Q: How does an antibody grip a site where a tryptophan and several aliphatic side chains lie among acidic groups and an arginine? The target is a DUF86 domain-containing protein from Bacteroidales.

Target sequence: MSYNKELAINILKQIEKAILLIQNRTLEIHSASDFLTNPDNVEKLDAACMQFIAIGESLKGLDKVTNKELLSTDSNIPWSRIMGLRDIIAHHYFDIDAEEIWWIIENELEPLLKAVQAFIHKLSL

Starting antibody Fv: VH: QVQLVQSGAEVKKPGASVKVSCKAFGYDVLDFAIHWVRQAPGQGLEWVGWIAMGSGNTRYAQKFQGRVTMTRDTSISTAYMELSRLRSDDTAVYYCARGLSEWSPGNLAYWGQGTMVTVSS VL: DIQMTQSPSSVSASVGDRVTIACQASQSVRKSLNWYQQRPGKAPQLLIYKASNLQSGVPSRFSGSGSGTDFTLTINSLQPEDFATYYCQQSLNAPFTFGGGTKLEIK

Co-folded model of the target and the binder:
């Protein structure tokens, strides 16, 4: 099945940029409670949430562009759960849990970054 | 039905190591962490650490850092906790547990039956 | 690490009584506070999560309240099966520390 590789690469690069932005903005965050210690860190929590929404939307768009044939080739990443973050954050805005966001940053973000980078490399060959 | 089934009781001498297993049933293990909590006889609950079953990432309480290793084998839905250089005060029941939901790492809704580890000379 | 302090360490009560158990965190955990019941020889069971949410299958005589650093578990109209040890636990930051426990004994 063929699809527009240039468009897929552009979406992947947007996702990569969003992930790197979260990582860079949270370099001094080391626990869920760190997000909650002052207004500047709460802003970092809010910014991370906005980037996770963008990542989820972009992953949905990537699935559409690739006819669901790209993301499924890496079964180690919970793609549907990560896409679902947009809905969870949007529907529970006033109930956002710092420990849930921190869990994702701590455990899911680096594997996601590596998978996205691998896809960019593969499609650029 | 979510169920966690642990390996049997162990008796060890000081200085040895013990490895406890926790086999998960009824859910996709890659979506959750497995936590380990211990309880010395007549004492309270003490959180040891967690392992994210999907990524293999671990987090240990500082008290156990350097002596505990948590691993998993996702092909058989099993988590392991190994505690080395055992001392008599490591005598406890060791529980594995899973959180209520995928993103809720600390509210431990499902517990194994516990594994008694006895350390005696 | 966030220290969790429970009080009292034990309480004697009669069937039908109302009992409250206090839990204090060394720093704010907002609503990320859970309560467990442990009967002798058994694994702990989750009663309350996120300070006030009743776990499925838990009787409505159990309730939780509080936010930040101060939390309370309330048991209305004690039943014979409620005589057990109760633990609070914060779930905001690893290590996910437990309180020292409160043993509820028959008077």
């Amino acid at each position: 099945m063929s699809y527009n590789k240039e468009l897929a690469i552009n979406i992947l690069k947007q996702i990569e940029k969003a992930i790197l932005l979260i990582q860079n903005r949270t370099l001094e965050i080391h626990s869920a409670s760190d997000f909650l210690t002052n207004p500047d860190n709460v802003e970092k929590l809010d910014a991370a949430c906005m980037q996770f929404i963008a990542i989820g939307e972009s992953l949905k768009g990537l699935d559409k562009v690739t006819n669901k044939e790209l993301l499924s080739t890496d079964s180690n990443i919970p793609w549907s759960r990560i896409m679902g973050l947009r809905d969870i954050i949007a529907h529970h805005y006033f109930d956002i849990d710092a420990e849930e966001i921190w869990w994702i940053i701590e455990n899911e973000l680096e594997p996601l970054l590596k998978a996205v980078q691998a896809f960019i490399h593969k499609l650029s060959l | 039905q979510v169920q966690l089934v642990q390996s049997g009781a162990e008796v060890k001498k000081p200085g040895a190591s013990v490895k406890v297993s926790c086999k998960a049933f009824g859910y996709d293990v890659l979506d959750f962490a497995i936590h380990w909590v211990r309880q010395a006889p007549g004492q309270g609950l003490e959180w040891v650490g967690w392992i994210a079953m999907g990524s293999g990432n671990t987090r240990y309480a500082q008290k156990f850092q350097g002596r505990v290793t948590m691993t998993r084998d996702t092909s058989i839905s099993t988590a392991y906790m190994e505690l080395s250089r055992l001392r008599s005060d490591d005598t406890a029941v060791y529980y594995c547990a899973r959180g209520l939901s995928e993103w809720s790492p600390g509210n431990l809704a499902y517990w194994g039956q516990g594994t008694m580890v006895t350390v005696s000379s | 690490d966030i220290q969790m302090t429970q009080s009292p360490s034990s309480v004697s009560a009669s069937v039908g009584d109302r009992v409250t158990i206090a839990c204090q965190a060394s720093q704010s955990v907002r609503k990320s506070l859970n309560w467990y019941q442990q009967r002798p020889g058994k694994a702990p069971q989750l009663l309350i999560y996120k300070a006030s949410n009743l776990q499925s299958g838990v009787p409505s005589r159990f309730s939780g309240s509080g936010s930040g650093t101060d939390f309370t578990l309330t048991i209305n109209s004690l039943q014979p099966e409620d005589f057990a040890t109760y633990y609070c636990q914060q779930s905001l930051n690893a290590p996910f520390t437990f309180g020292g426990g409160t043993k509820l004994e028959i008077k």

A: It has to cover the nonpolar surface while finding partners for the polar groups it takes out of water. The structures and binding effects discussed here are predictions, not experimental findings. H: and L: mark the binder's heavy and light chains, and unprefixed residues are the target's. Numbering runs sequentially along each chain.

Q: In CDR-H3, H:Pro105 rests against Trp103. What does H:P105L do?

A: It is expected to reduce affinity sharply, so the starting sequence remains the working design. No reliable binding pose emerges, leaving the cause unclear.

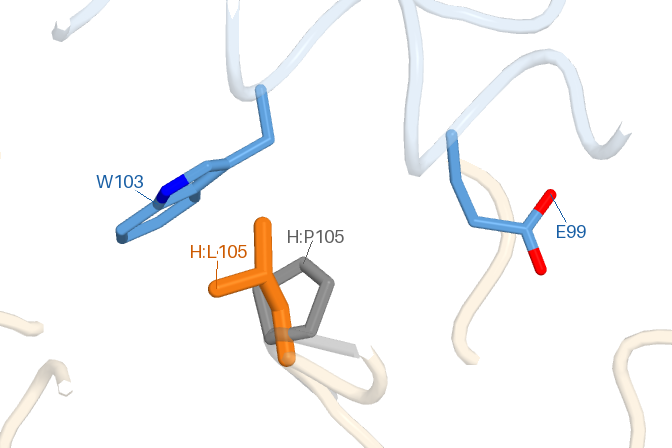
H:P105L laid onto the earlier pose, with the old side chain gray, the new one orange, and target Glu99 and Trp103 blue. Each close-up shows one of several predicted models, with close polar atoms joined by dashes; only those that persist from model to model count as bonds in the text.

Q: What about L:R30F, where the CDR-L1 arginine lies against Leu36?

A: The modelled interface improves, and this becomes the working design. Phenylalanine keeps the contact, and its ring probably suits nonpolar Leu36 better. Elsewhere, L:Lys50 gains a salt bridge to Glu99 and H:Trp103 reaches Glu108, while L:Leu92 loses contact with Glu99.

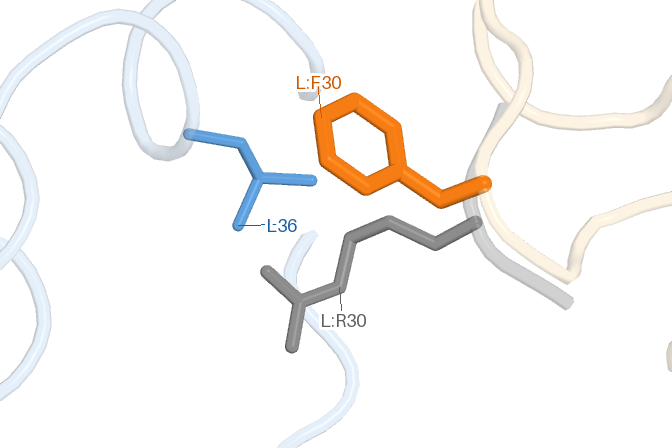
L:R30F beside Leu36.

Q: H:Gly106 in CDR-H3 has no steady target contact. How does H:G106R fare?

A: The modelled interface deteriorates badly, with no dependable pose. The loop may need glycine's small size or flexibility.

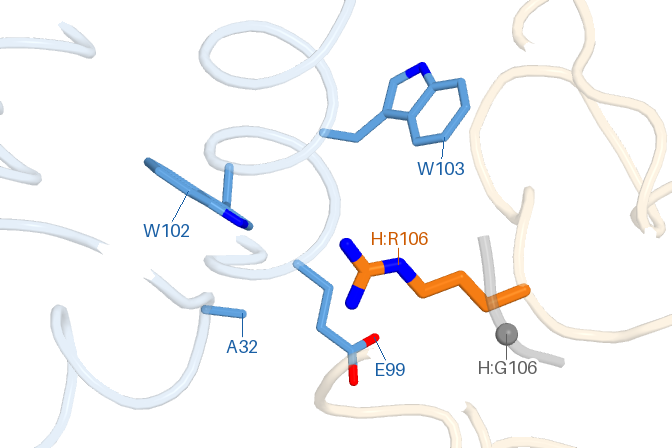
H:G106R with Ala32, Glu99, Trp102 and Trp103.

Q: And L:L92N, at the CDR-L3 leucine touching Ala32 and Ser33?

A: That is expected to reduce affinity greatly. The binder cannot be placed with confidence, perhaps because a polar amide is a poor substitute for leucine's nonpolar packing.

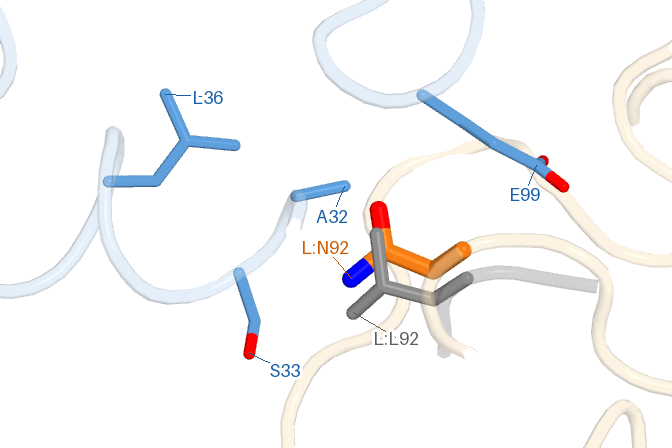
L:L92N with Ala32, Ser33, Leu36 and Glu99.

Q: H:Ser104 grazes Glu100, and H:Pro105 meets Trp103. What if H:S104R and H:P105L come together?

A: The modelled interface deteriorates severely, and the pose is uncertain. The leucine edit also fares poorly alone in the starting design, so this says little about arginine.

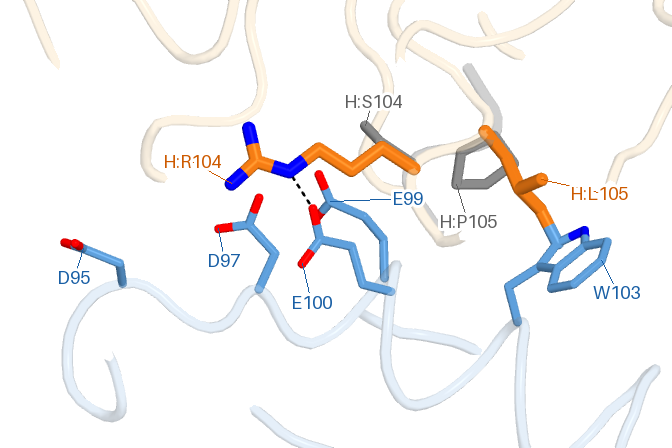
H:S104R and H:P105L with Asp97, Glu99, Glu100 and Trp103.

Q: H:Trp103 in CDR-H3 contacts Arg81, Leu85, Glu100, Trp103, Ile104 and Glu108, while L:Phe30 touches Leu36. What follows from H:W103F with L:F30Y?

A: Predicted affinity is about the same, and neither edit is kept. H:Phe103 loses Trp103 and Glu108 but gains Ile88, and L:Tyr30 adds a hydrogen bond to Leu36's backbone. A smaller ring seems tolerable at H:103, though the edits could be offsetting each other.

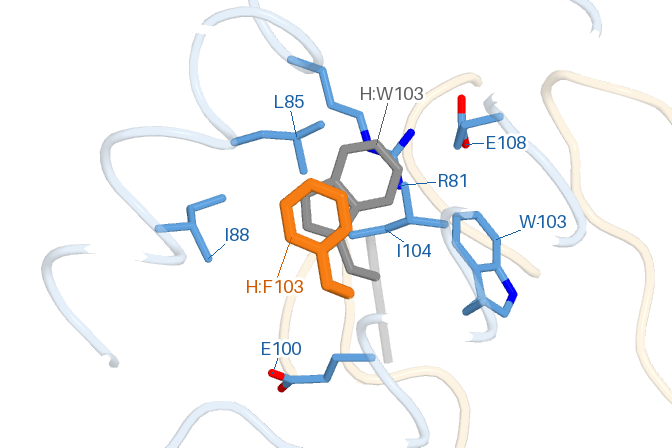
H:W103F among Arg81, Leu85, Ile88, Trp103 and Ile104.

Q: Suppose L:F30Y, beside Leu36, comes with L:N93D, whose CDR-L3 asparagine hydrogen-bonds to Ser33's backbone and side chain?

A: The pair is expected to enhance affinity, and both edits enter the working design. Tyrosine again bonds to Leu36's backbone. Aspartate keeps the Ser33 bonds, packs against that residue and also bonds to Ala32's backbone. A carboxylate plausibly suits the backbone NH groups at this helix start, but neither edit is tested alone.

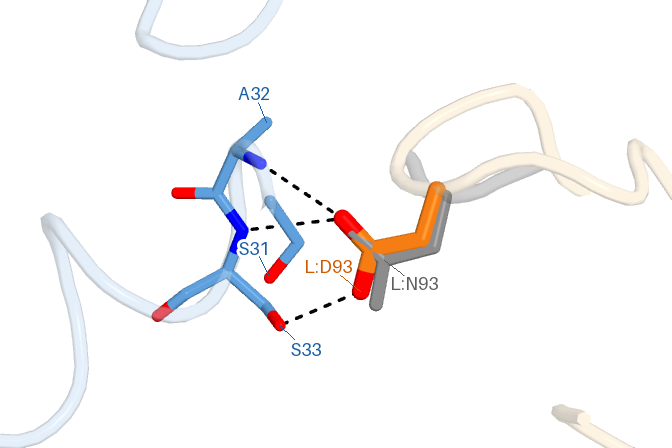
L:N93D beside Ser31, Ala32 and Ser33.

Q: In CDR-H2, H:Trp50 lies against Trp103, Glu106 and Asn107. What happens with H:W50N?

A: The modelled interface deteriorates. Asparagine only brushes Trp103, and contacts shift elsewhere, with new bonds to Asn107's backbone but loss of the salt bridge from H:Asp31 to Arg81. The missing broad ring is the likely cost.

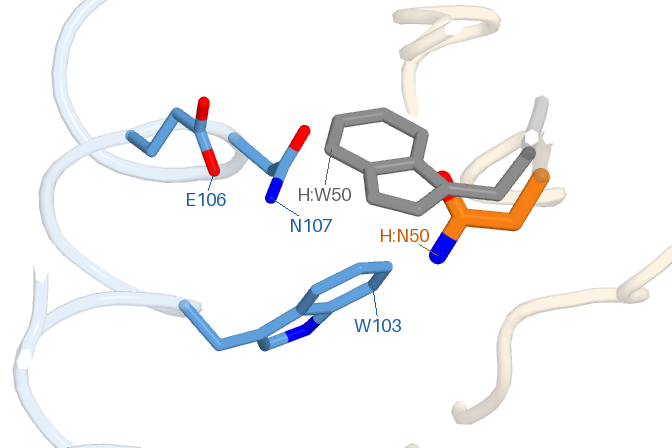
H:W50N with Trp103, Glu106 and Asn107.

Q: L:Ser32 in CDR-L1 hydrogen-bonds to Glu99, and L:Lys50 in CDR-L2 pairs with Asp97 and Glu99. What do L:S32R and L:K50R do?

A: Together they are expected to reduce affinity. Both arginines form salt bridges with Asp97 and Glu99, and L:Arg50 also reaches Glu100, so the contacts do not explain the loss. Crowding or desolvating two bulky cations might.

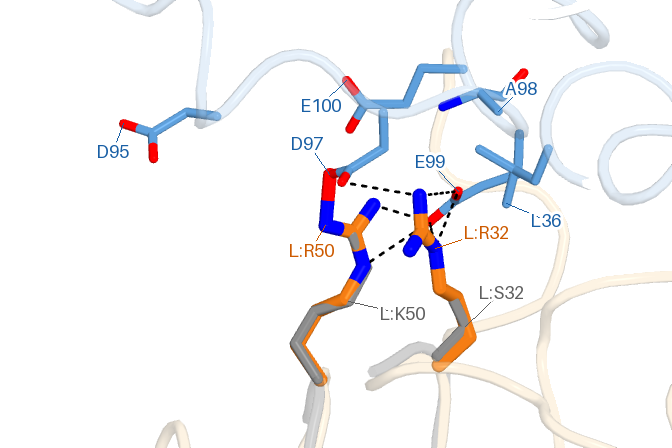
L:S32R and L:K50R with Asp97, Glu99 and Glu100.

Q: What about H:E102A with L:D93S? The CDR-H3 glutamate leans on Arg81, and the aspartate bonds to Ala32 and Ser33.

A: The modelled interface deteriorates greatly, with no trustworthy pose. Losing either carboxylate could be responsible, and their effects cannot be separated.

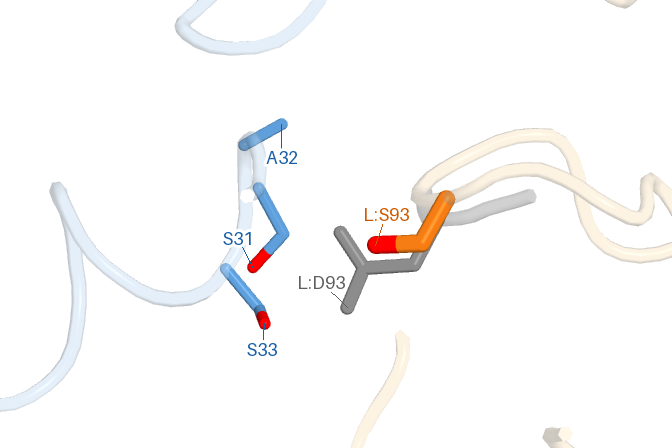
L:D93S beside Ser31, Ala32 and Ser33.

Q: And L:D93W alone, replacing that partner of Ala32 and Ser33?

A: This edit is expected to reduce affinity steeply. No convincing pose results, possibly because the bulky indole cannot accept hydrogen bonds as aspartate does.

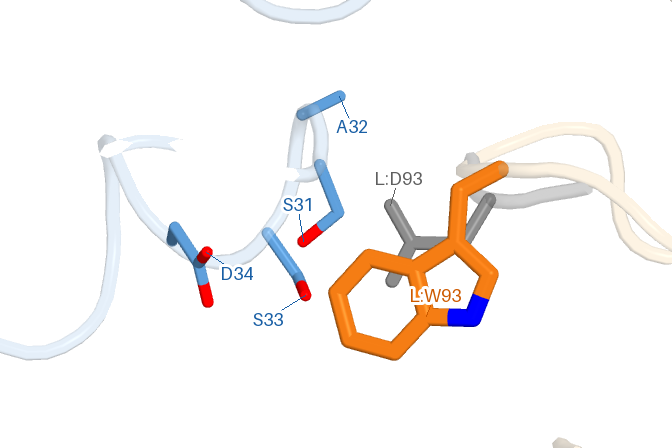
L:D93W laid onto the earlier pose, with Ser31, Ala32, Ser33 and Asp34.

Q: How does H:W50L fare, at the tryptophan spanning Trp103, Glu106 and Asn107?

A: Here the modelled interface deteriorates. Leucine retains only the Trp103 contact. Taken with the asparagine result, this suggests that breadth matters as well as hydrophobicity.

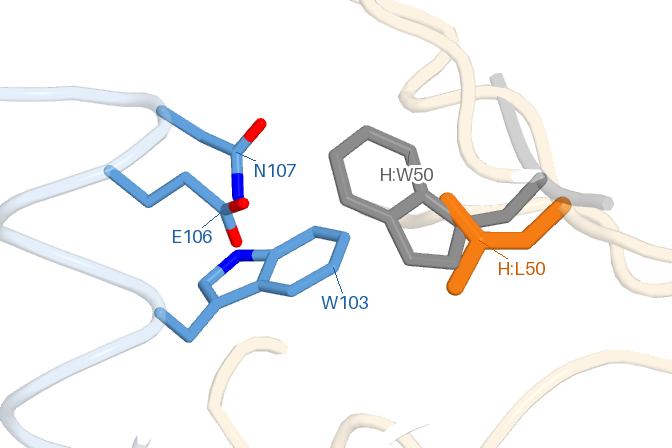
H:W50L with Trp103, Glu106 and Asn107.

Q: H:Ser104 makes only a glancing contact with Glu100. What does H:S104K bring?

A: Expected affinity hardly changes, so serine stays. Lysine lies along Glu100 and forms salt bridges with it and Asp97, which may only repay the cost of shedding water and immobilizing a flexible side chain.

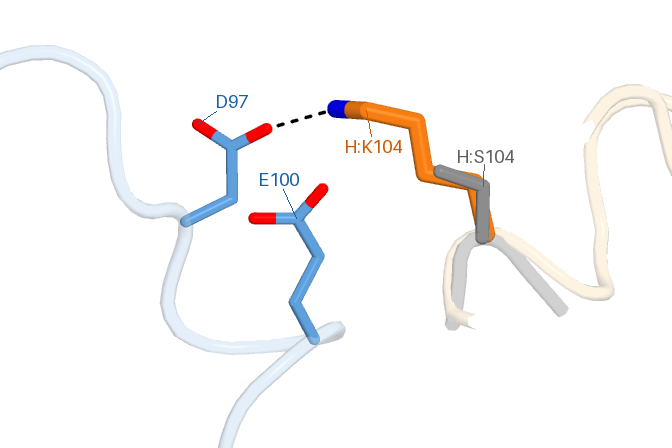
H:S104K with Asp97 and Glu100.

Q: H:Ala52 in CDR-H2 touches Trp103, while H:Trp103 now contacts Arg81, Leu85, Ile88, Glu100, Trp103 and Ile104. What of H:A52W with H:W103D?

A: The combination is expected to reduce affinity drastically, and it has no reliable pose. A charge against the nonpolar patch, excess bulk at H:52, or both could be to blame.

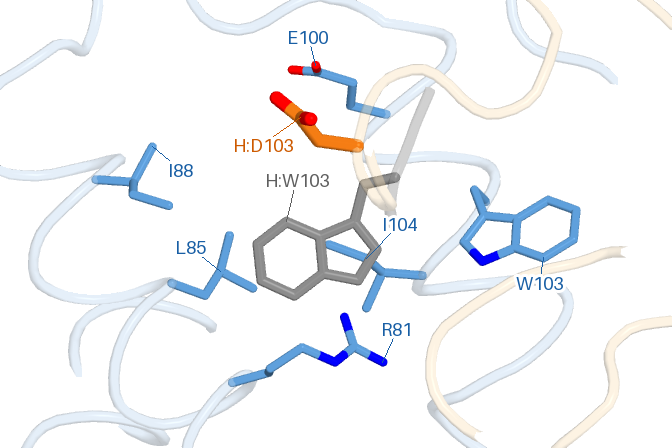
H:W103D laid onto the earlier pose, with Arg81, Leu85, Ile88, Glu100, Trp103 and Ile104.

Q: What does L:D93I do at the aspartate bonded to Ala32 and Ser33?

A: The modelled interface deteriorates sharply, leaving the binder's placement uncertain. Isoleucine's side chain cannot hydrogen-bond, which fits a need for a well-placed acceptor here.

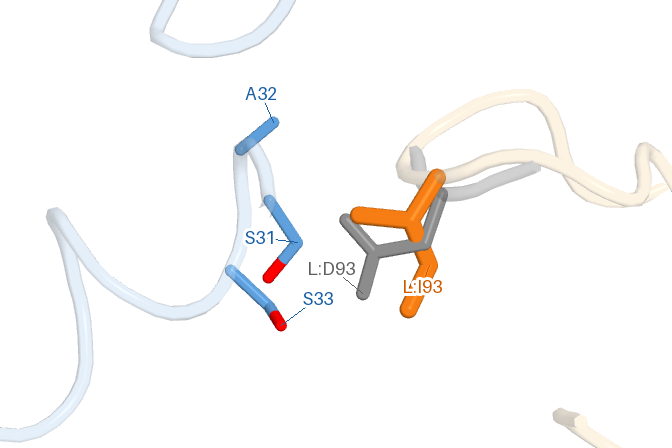
L:D93I laid onto the earlier pose, with Ser31, Ala32 and Ser33.

Q: H:Arg59 in CDR-H2 forms a salt bridge with Glu106, and L:Ser32 bonds to Glu99. How about H:R59K with L:S32N?

A: The modelled interface holds roughly level, and the working design is unchanged. Lysine preserves the bridge, while asparagine scarcely meets Glu99. New contacts from H:Leu30 to Asn76 and H:Ala52 to Asn107 may offset the lost bond.

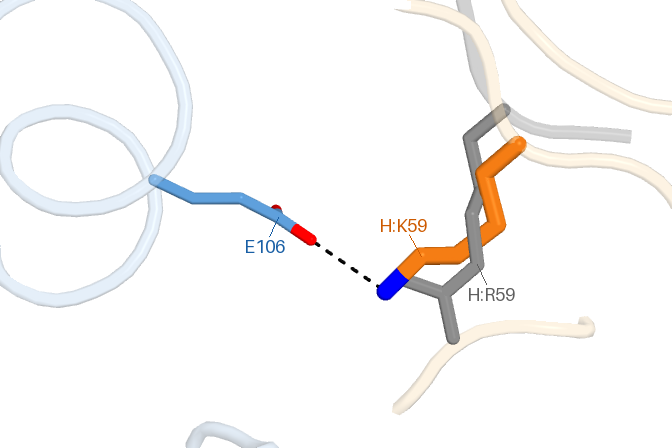
H:R59K beside Glu106.

Q: H:Leu30 in CDR-H1 skims Ser75 and Arg81, and H:Pro105 still rests on Trp103. What do H:L30V and H:P105L do together?

A: They are expected to enhance affinity, and both join the working design. Valine lightly touches the loop from Ser75 to Pro78. H:Leu105 keeps the Trp103 contact and bonds to Glu100 through its backbone, plausibly using the NH that proline lacks. Hydrogen bonds also appear from H:Ser55 to Asn107, framework H:Thr74 to Asn76, and H:Glu102 to Arg81. Meanwhile, H:Asp31 loses its salt bridge to Arg81, and H:Trp103 leaves Glu100 and Trp103.

Since H:P105L fares poorly in two earlier designs, its effect seems to depend on context, perhaps on the valine or the accumulated light-chain edits.

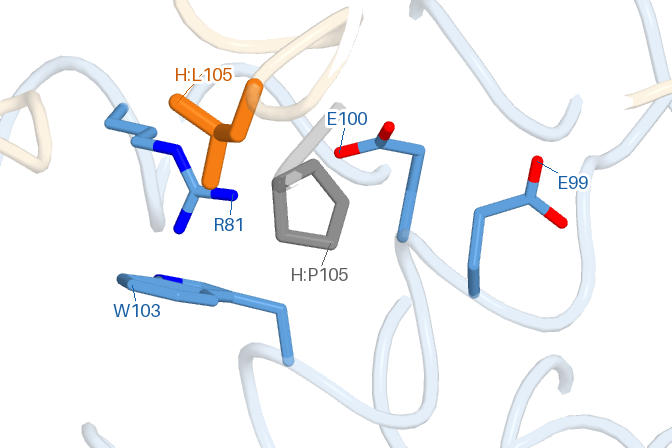
H:P105L with Arg81, Glu99, Glu100 and Trp103.

Q: Which design comes out best overall?

A: The one carrying H:L30V, H:P105L, L:R30Y and L:N93D, which together are expected to enhance affinity greatly over the start. Its interface is predicted with confidence.

Final sequence: VH: QVQLVQSGAEVKKPGASVKVSCKAFGYDVVDFAIHWVRQAPGQGLEWVGWIAMGSGNTRYAQKFQGRVTMTRDTSISTAYMELSRLRSDDTAVYYCARGLSEWSLGNLAYWGQGTMVTVSS VL: DIQMTQSPSSVSASVGDRVTIACQASQSVYKSLNWYQQRPGKAPQLLIYKASNLQSGVPSRFSGSGSGTDFTLTINSLQPEDFATYYCQQSLDAPFTFGGGTKLEIK

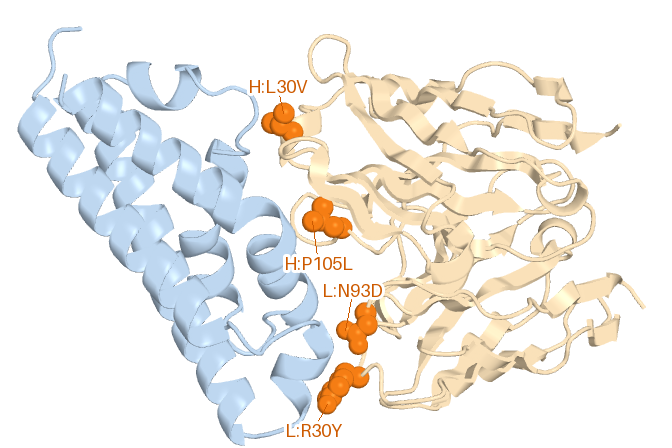
The whole final complex, with the target pale blue, the binder pale orange, and side chains that differ from the start as orange spheres.

Q: So what does this target want from a binder?

A: The predictions favor a nonpolar center, with broad H:Trp50, small H:Ala33 and H:Ala52, and, in this context, H:Leu105 around Trp103. An aromatic ring at H:103 covers Arg81, Leu85, Ile88 and Ile104. On the light chain, they favor an aromatic at L:30 against Leu36, leucine at L:92, and an acceptor such as aspartate at L:93 facing Ala32 and Ser33. L:Lys50 and a cation at H:59 meet the target's acids, but added positive charge brings no predicted gain.

They argue against shrinking H:Trp50, making L:92 polar, putting a hydrophobe at L:93 or replacing H:Gly106 with arginine. They also caution against assuming that a CDR-H3 edit behaves alike in every background.